# Designing a minibinder against a Synechocystis VOC domain-containing protein

Our target was a VOC domain-containing protein from Synechocystis.

Target sequence: MVFCKKAFLTIGTVHFAEVVAFYQCLLEQQPHPYAPVHYAEFHLPGMALAIFSPHSDHVQEFSCSDPSGFSLCLEVADLTTAIANIAEFHPSILKNSIIDASHGREIYLYDPAGNRLILHESC

Starting binder: GLSVNIDWKGLKFTIDDPRSFTKLDDNEYSILARVEAENEDDDLYRVYVTGTVIFNDDGSYDVDYAVAAKKLKKKR

In silico complex, binder last:
């Protein structure tokens, strides 16, 4: 068993400023802690999401995010409202289809580095 | 105090809150800002800016930044 005191999601990216600006707008949150150019931490319900610039020795492995099995899933109260709000700063979401599922409906979107988010509304 | 004017896709705004700047080196600062701006049609936007600025000895500056902005339905 691995002992850990907490878990959180990290996104390493060569597009630090663009990705940080995206999550500032999506979450309506200034990151804290914040180390300019290097690290930005956002706080979601129940977990943190951190953006970091990769060390020069590792830049290549963070230069492309797709294809990937990882997604950040955000449960939202009203999918239509969330899509409309996001489309104002991230209009590419409008190219994606709402997917009906047994537990609700959802839509995919991708941050500026290509990391997948899933907005899910439960029924 | 520090001040940076930005024209991004017709959104013109000033970043001058001291809390938006963090010193990186002599004459170099990071920018982490949230401001409101209006476009030419008087639509109100909330604007998030992340970047860096270098202030030159002649009073000019060079800024490199990313912006995400969204339209507000009514003023806040």
């Amino acid at each position: 068993m691995v002992f850990c005191k907490k878990a959180f999601l990290t996104i390493g990216t060569v597009h630090f400023a663009e990705v940080v600006a995206f999550y500032q707008c999506l979450l309506e949150q200034q990151p804290h802690p914040y180390a300019p150019v290097h690290y930005a931490e956002f706080h979601l319900p129940g977990m943190a999401l951190a953006i970091f610039s990769p060390h020069s020795d590792h830049v290549q492995e963070f230069s492309c995010s797709d294809p990937s099995g990882f997604s950040l899933c955000l449960e939202v109260a009203d999918l239509t409202t969330a899509i409309a709000n996001i489309a104002e700063f991230h209009p590419s979401i409008l190219k994606n289809s709402i997917i009906d599922a047994s537990h609700g409906r959802e839509i995919y979107l991708y941050d500026p580095a290509g990391n997948r988010l899933i907005l899910h509304e439960s029924c | 105090g520090l001040s940076v004017n930005i024209d991004w896709k017709g959104l013109k705004f000033t970043i001058d809150d001291p809390r938006s700047f963090t010193k990186l080196d002599d004459n170099e600062y990071s920018i982490l800002a949230r401001v409101e701006a209006e476009n030419e049609d008087d639509d109100l936007y909330r604007v998030y800016v992340t970047g860096t600025v270098i202030f030159n000895d002649d009073g000019s500056y060079d800024v490199d930044y990313a912006v995400a902005a969204k339209k507000l339905k009514k003023k806040r």

Every structure and binding effect described here was predicted by computation rather than measured.

## 1. Leu32

We begin with tyrosine in place of the binder's Leu32, which was predicted to destabilize the complex severely. In the starting design, our first baseline, this strand 4 leucine rested against target Pro31 and Tyr34. The variant could not be placed reliably, so poor accommodation of the larger ring is only an inference.

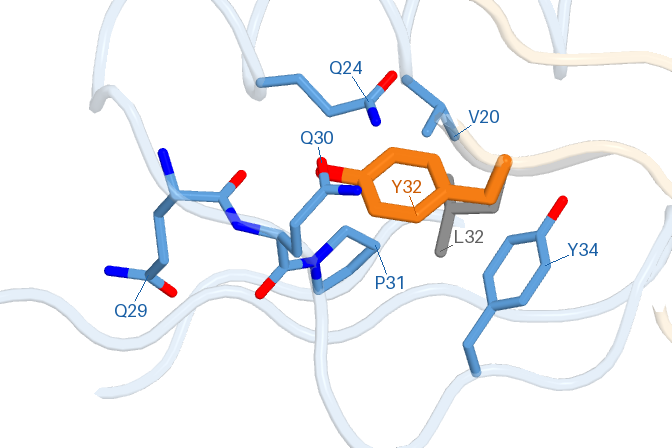
Tyrosine (orange) in place of Leu32 (gray), overlaid on the baseline pose, with target residues including Pro31 and Tyr34 in blue. Throughout, dashed lines are the polar contacts of just the one model drawn; the text follows the consensus of the predictions, so the two can differ.

## 2. Leu32 and Arg46

With isoleucine in place of Leu32 and valine in place of Arg46, the modelled interface deteriorated sharply, leaving no dependable pose. Valine could not replace the salt bridge from Arg46, on strand 5, to target Glu28, and isoleucine offered a different shape to target Pro31 and Tyr34. Either mutation could have been responsible.

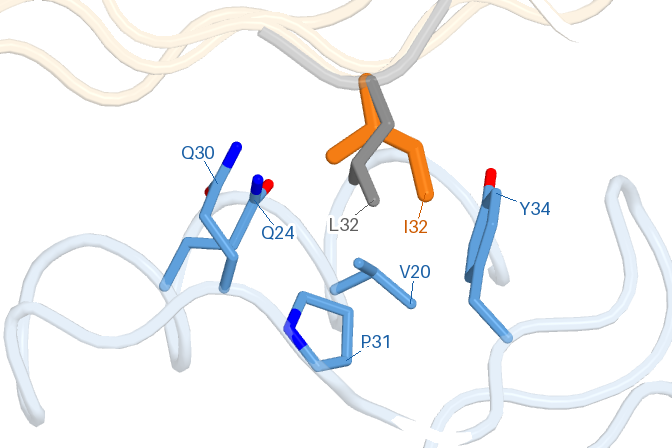
Isoleucine in place of Leu32, overlaid on the baseline pose near target Pro31 and Tyr34.

## 3. Thr50

Asparagine in place of Thr50, on strand 5, was expected to enhance affinity greatly. Threonine had touched target Ala17 and Val20 and hydrogen-bonded to Gln24. Asparagine kept all of that, packed against target Tyr34, and added hydrogen bonds to that tyrosine and the backbone of Ala17. Its amide reaches farther and can both donate and accept hydrogen bonds, which probably suited these partners.

Elsewhere, binder Leu32 and the backbone of Ala33 engaged target Gln30, while binder Thr52 took over from Thr22 against target Pro36. This design became the baseline.

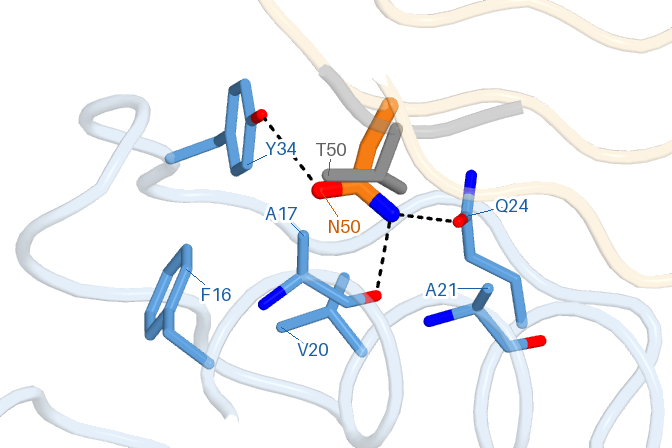
Asparagine in place of Thr50, among target Ala17, Val20, Gln24 and Tyr34.

## 4. Lys71

Next came arginine in place of Lys71, on strand 6, and predicted affinity hardly moved. Lysine had only grazed target Glu88, whereas arginine formed a salt bridge with it, although binder Thr52 lost target Pro36. Exposed salt bridges often yield little, because water already satisfies both charges. Lysine stayed.

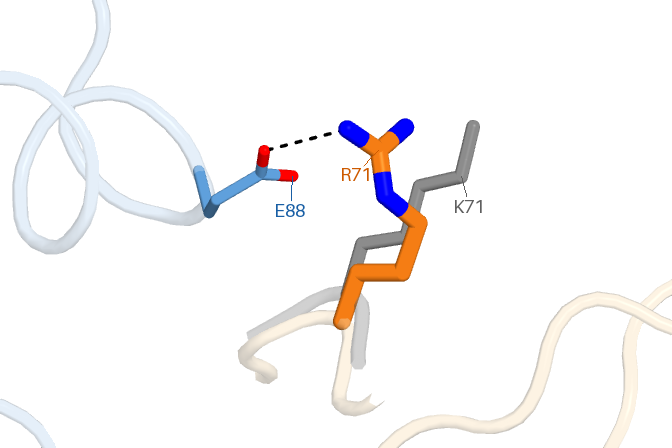
Arginine in place of Lys71, beside target Glu88.

## 5. Ala68

Isoleucine in place of Ala68, also on strand 6, was predicted to destabilize the complex greatly. Alanine had sat against the target helix at Ala21 and Cys25, and isoleucine reached Phe22 and Phe89 as well. But binder Leu32 and Ala33 lost target Gln30, and binder Tyr48 lost target Glu28. The added bulk may have shifted the sheet, buying local contacts at the expense of the wider fit.

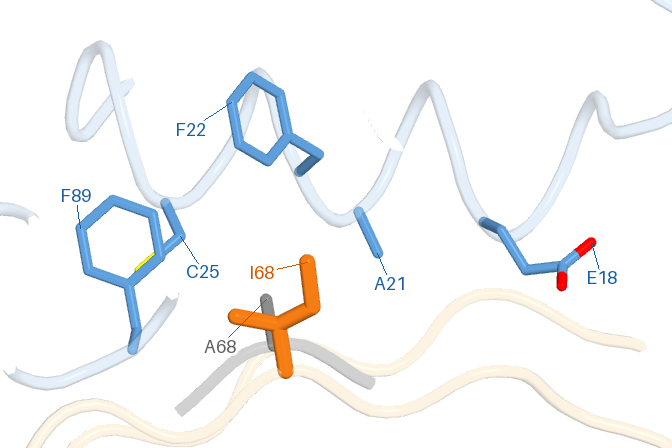
Isoleucine in place of Ala68, with target Ala21, Phe22, Cys25 and Phe89.

## 6. Val67

With lysine in place of Val67, the modelled interface deteriorated drastically. Valine had merely brushed target Ala21, and the variant had no trustworthy pose, so contacts do not explain this. Perhaps strand 6 depended on a β-branched residue here, the kind that sheets favor.

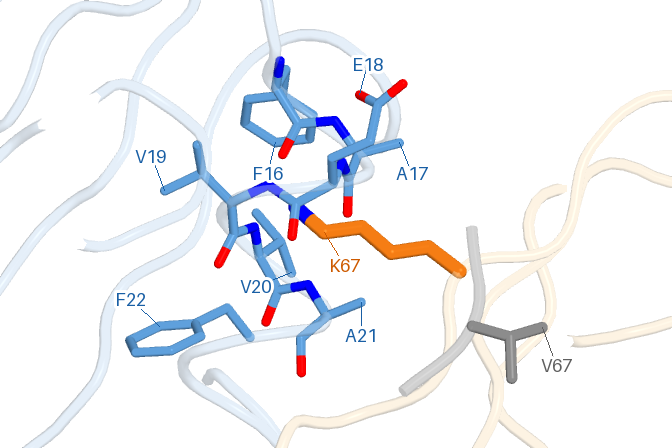
Lysine in place of Val67, overlaid on the baseline pose near target Ala21 and its neighbors.

## 7. Val67

Isoleucine in place of Val67 left the predicted stability about the same, and it was not kept. Like valine, it is β-branched and only skimmed target Ala21. Notice that binder Ala33 lost its backbone hydrogen bond to target Gln30, and binder Thr52 lost target Pro36, without evident cost.

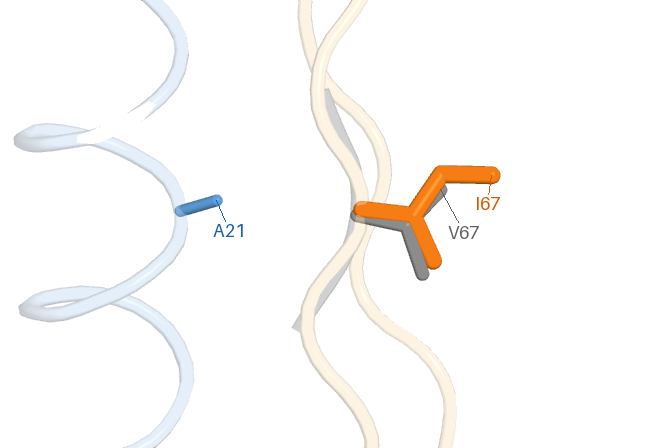
Isoleucine in place of Val67, beside target Ala21.

## 8. Tyr48

On strand 5, isoleucine in place of Tyr48 was expected to reduce affinity severely. The tyrosine had lain across target Gln24, Cys25 and Glu28. No reliable arrangement emerged for the variant, but a shorter aliphatic side chain plausibly could not cover the same surface.

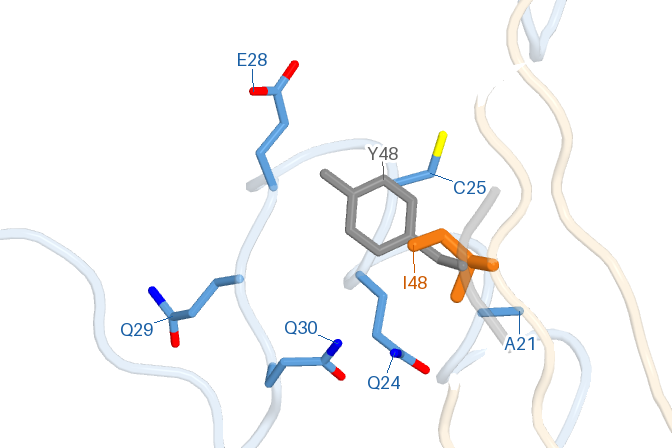
Isoleucine in place of Tyr48, with target Gln24, Cys25 and Glu28.

## 9. Ala33

Valine in place of Ala33, on strand 4, was predicted to destabilize the complex. The backbone hydrogen bond to target Gln30 gave way to glancing contact with Gln24 and Gln30, and binder Tyr48, Thr52 and Lys70 lost interactions too. Since that bond had proved dispensable in trial 7, the extra bulk may have mattered more.

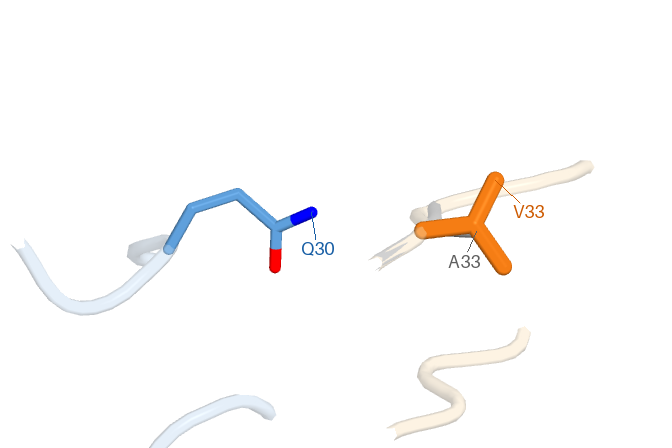
Valine in place of Ala33, beside target Gln30.

## 10. Lys70

Now consider aspartate in place of Lys70, on strand 6: the modelled interface deteriorated greatly. Lysine had packed against target Cys25, Glu88 and Phe89, hydrogen-bonded to the backbone of Cys25 and formed a salt bridge with Glu28. The variant's placement was uncertain, but a short, negative side chain would presumably lack the reach and repel those glutamates.

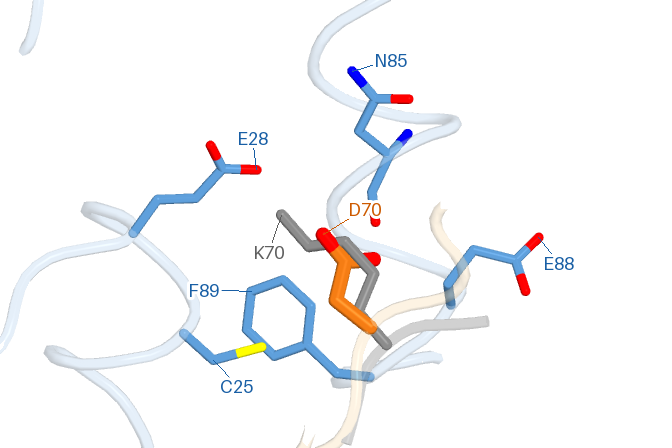
Aspartate in place of Lys70, with target Cys25, Glu28, Glu88 and Phe89.

## 11. Leu32

Glutamate in place of Leu32 was expected to reduce affinity sharply. In the baseline, leucine nestled against target Gln30, Pro31 and Tyr34, whereas the variant found no convincing pose. Burying a charge against proline and an aromatic ring was probably costly.

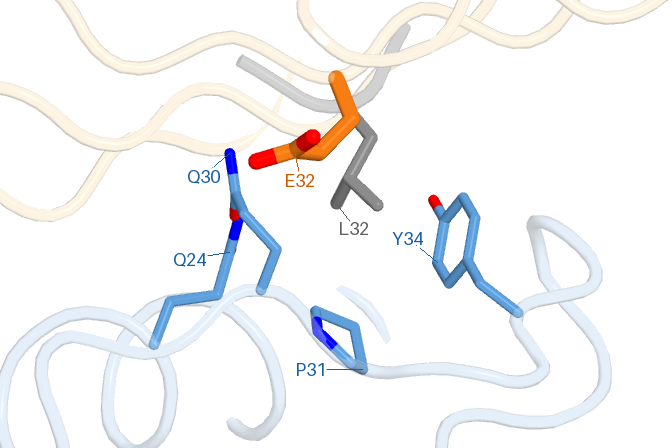
Glutamate in place of Leu32, overlaid on the baseline pose near target Gln30, Pro31 and Tyr34.

## 12. Ala33 and Lys70

Together, leucine in place of Ala33 and glutamate in place of Lys70 were predicted to destabilize the complex severely. Position 33 lost its backbone hydrogen bond to target Gln30. The glutamate still touched target Cys25, but set a like charge beside Glu28, formerly a salt bridge partner. Repulsion would agree with trial 10, though the two mutations cannot be separated here.

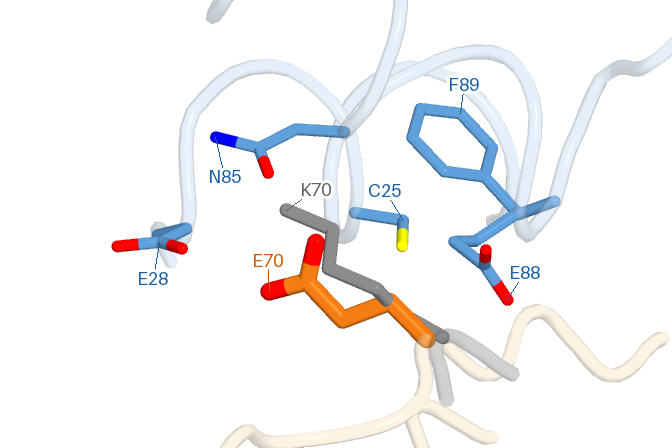
Glutamate in place of Lys70, with target Cys25, Glu28 and Glu88.

## 13. Ala33 and Arg34

With valine in place of Ala33 and phenylalanine in place of Arg34, the modelled interface deteriorated. This time the backbone hydrogen bond to target Gln30 survived, and phenylalanine packed against that glutamine, which arginine had scarcely reached. These contacts do not explain the decline, although valine alone had fared similarly.

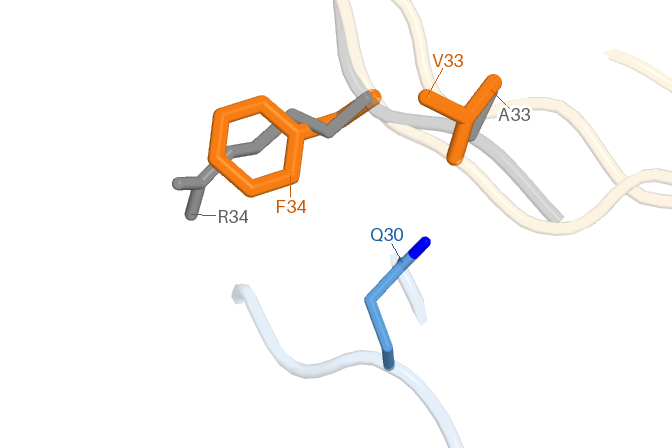
Valine in place of Ala33 and phenylalanine in place of Arg34, beside target Gln30.

## 14. Leu32

Tyrosine in place of Leu32, now on the baseline carrying Asn50, was expected to reduce affinity greatly. The ring kept target Pro31 and Tyr34 but lost Gln30. Binder Leu24, Ala33 and Tyr48 also lost contacts, while Thr22 and Arg34 gained some. That reshuffling suggests the ring fitted only by disturbing its surroundings.

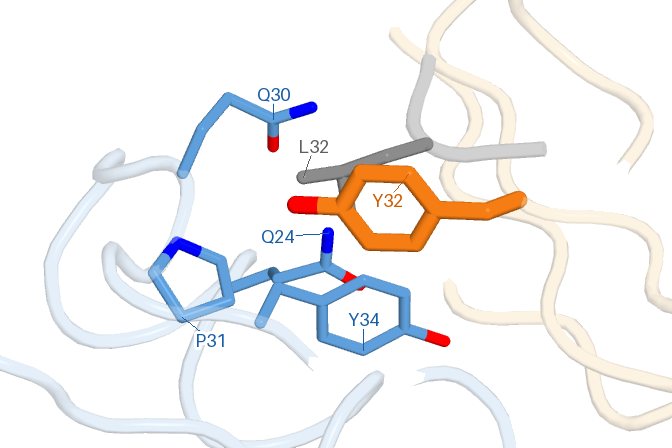
Tyrosine in place of Leu32, with target Gln30, Pro31 and Tyr34.

## 15. Tyr48 and Ala66

Phenylalanine in place of Tyr48 came with leucine in place of Ala66, and the modelled interface deteriorated badly, with no credible pose. The first mutation removed a hydroxyl from the ring lying against target Gln24, Cys25 and Glu28. The second added bulk where strand 6 met target Ala17 and Glu18. We cannot tell which mattered more.

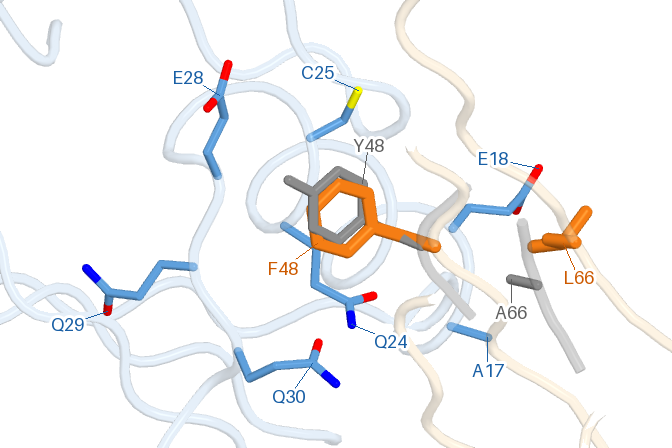
Phenylalanine in place of Tyr48 and leucine in place of Ala66, with target Ala17, Glu18, Gln24 and Cys25.

## 16. Thr52 and Val63

Leucine in place of Thr52, with alanine in place of Val63, was predicted to stabilize the complex. On strand 5, leucine met target Pro36 as threonine had, while position 63, on strand 6, made no persistent target contact before or after. Binder Tyr48 lost target Glu28, and binder Ala66 lost target Glu18. A more hydrophobic partner may have suited the proline ring, but neither mutation was tested alone. Both entered the baseline.

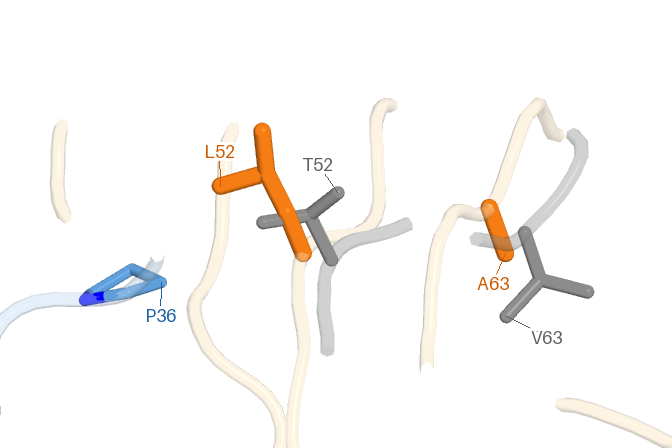
Leucine in place of Thr52 and alanine in place of Val63, with target Pro36.

## 17. Val67

Tyrosine in place of Val67 was expected to reduce affinity relative to that new baseline. Contact with target Ala21 remained marginal, and binder Ala66 regained target Glu18. However, binder Asn50 and Gly51 lost their hydrogen bonds to target Tyr34, and Asn50 its packing there. The harm therefore seemed indirect, perhaps passed through the sheet.

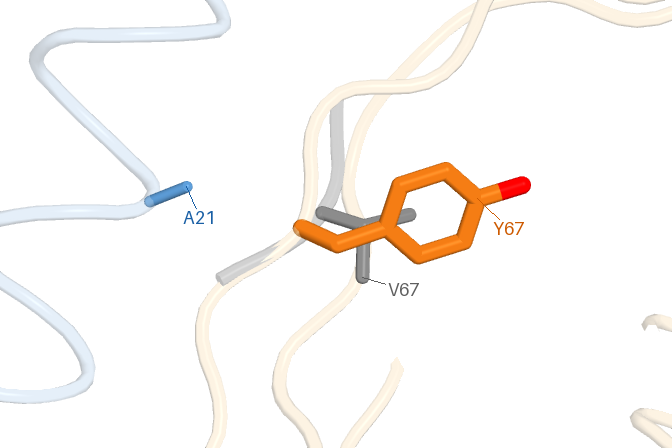
Tyrosine in place of Val67, beside target Ala21.

## 18. Lys71

With leucine in place of Lys71, the modelled interface held roughly steady. Leucine packed against target Glu88, which lysine had hardly met, but this brought no clear benefit, and the baseline stood.

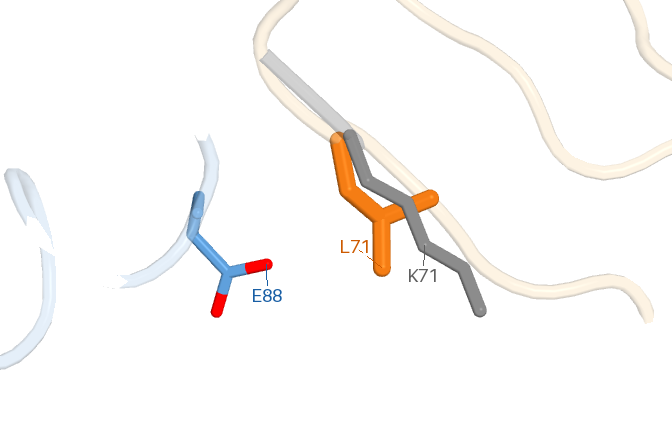
Leucine in place of Lys71, beside target Glu88.

## What the predictions favored

The best design came from trial 16, carrying asparagine in place of Thr50, leucine in place of Thr52 and alanine in place of Val63. Its interface was modelled with confidence, and the mutations together were expected to enhance affinity greatly over the start.

Final binder: GLSVNIDWKGLKFTIDDPRSFTKLDDNEYSILARVEAENEDDDLYRVYVNGLVIFNDDGSYDADYAVAAKKLKKKR

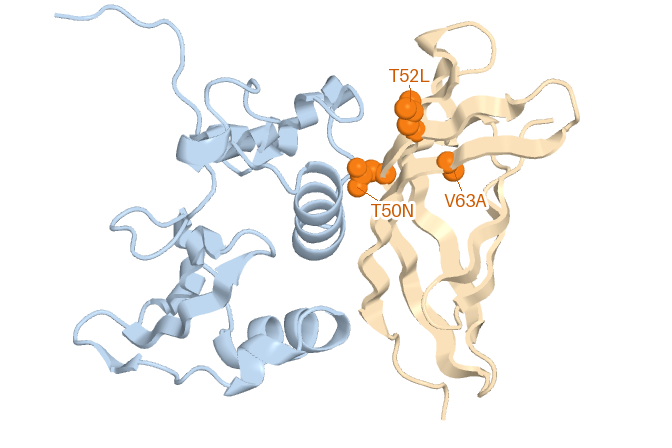
The final complex, with the target pale blue, the binder pale orange and the mutated side chains as orange spheres.

So what did this target want? Most clearly, the predictions favored asparagine at binder position 50, hydrogen-bonding to target Ala17, Gln24 and Tyr34. They favored leucine at 32 against target Pro31 and Tyr34, tyrosine at 48 across target Gln24 and Cys25, and lysine at 70 beside target Glu28. Binder Arg46 also paired with that glutamate, and Leu52 joined Leu24 and Ser30 around target Pro36, although positions 46 and 52 were never mutated alone.

Small side chains mattered too, with alanine preferred at binder positions 33 and 68, and possibly 66. Position 67 did best with β-branched valine or isoleucine, while 71 accepted lysine, arginine or leucine.

The predictions argued against negative charge at binder position 70, tyrosine or glutamate at 32, loss of the ring at 48, and extra bulk at 33 or 68. Above all, they favored side chains that complemented the target while preserving the fit of the whole sheet.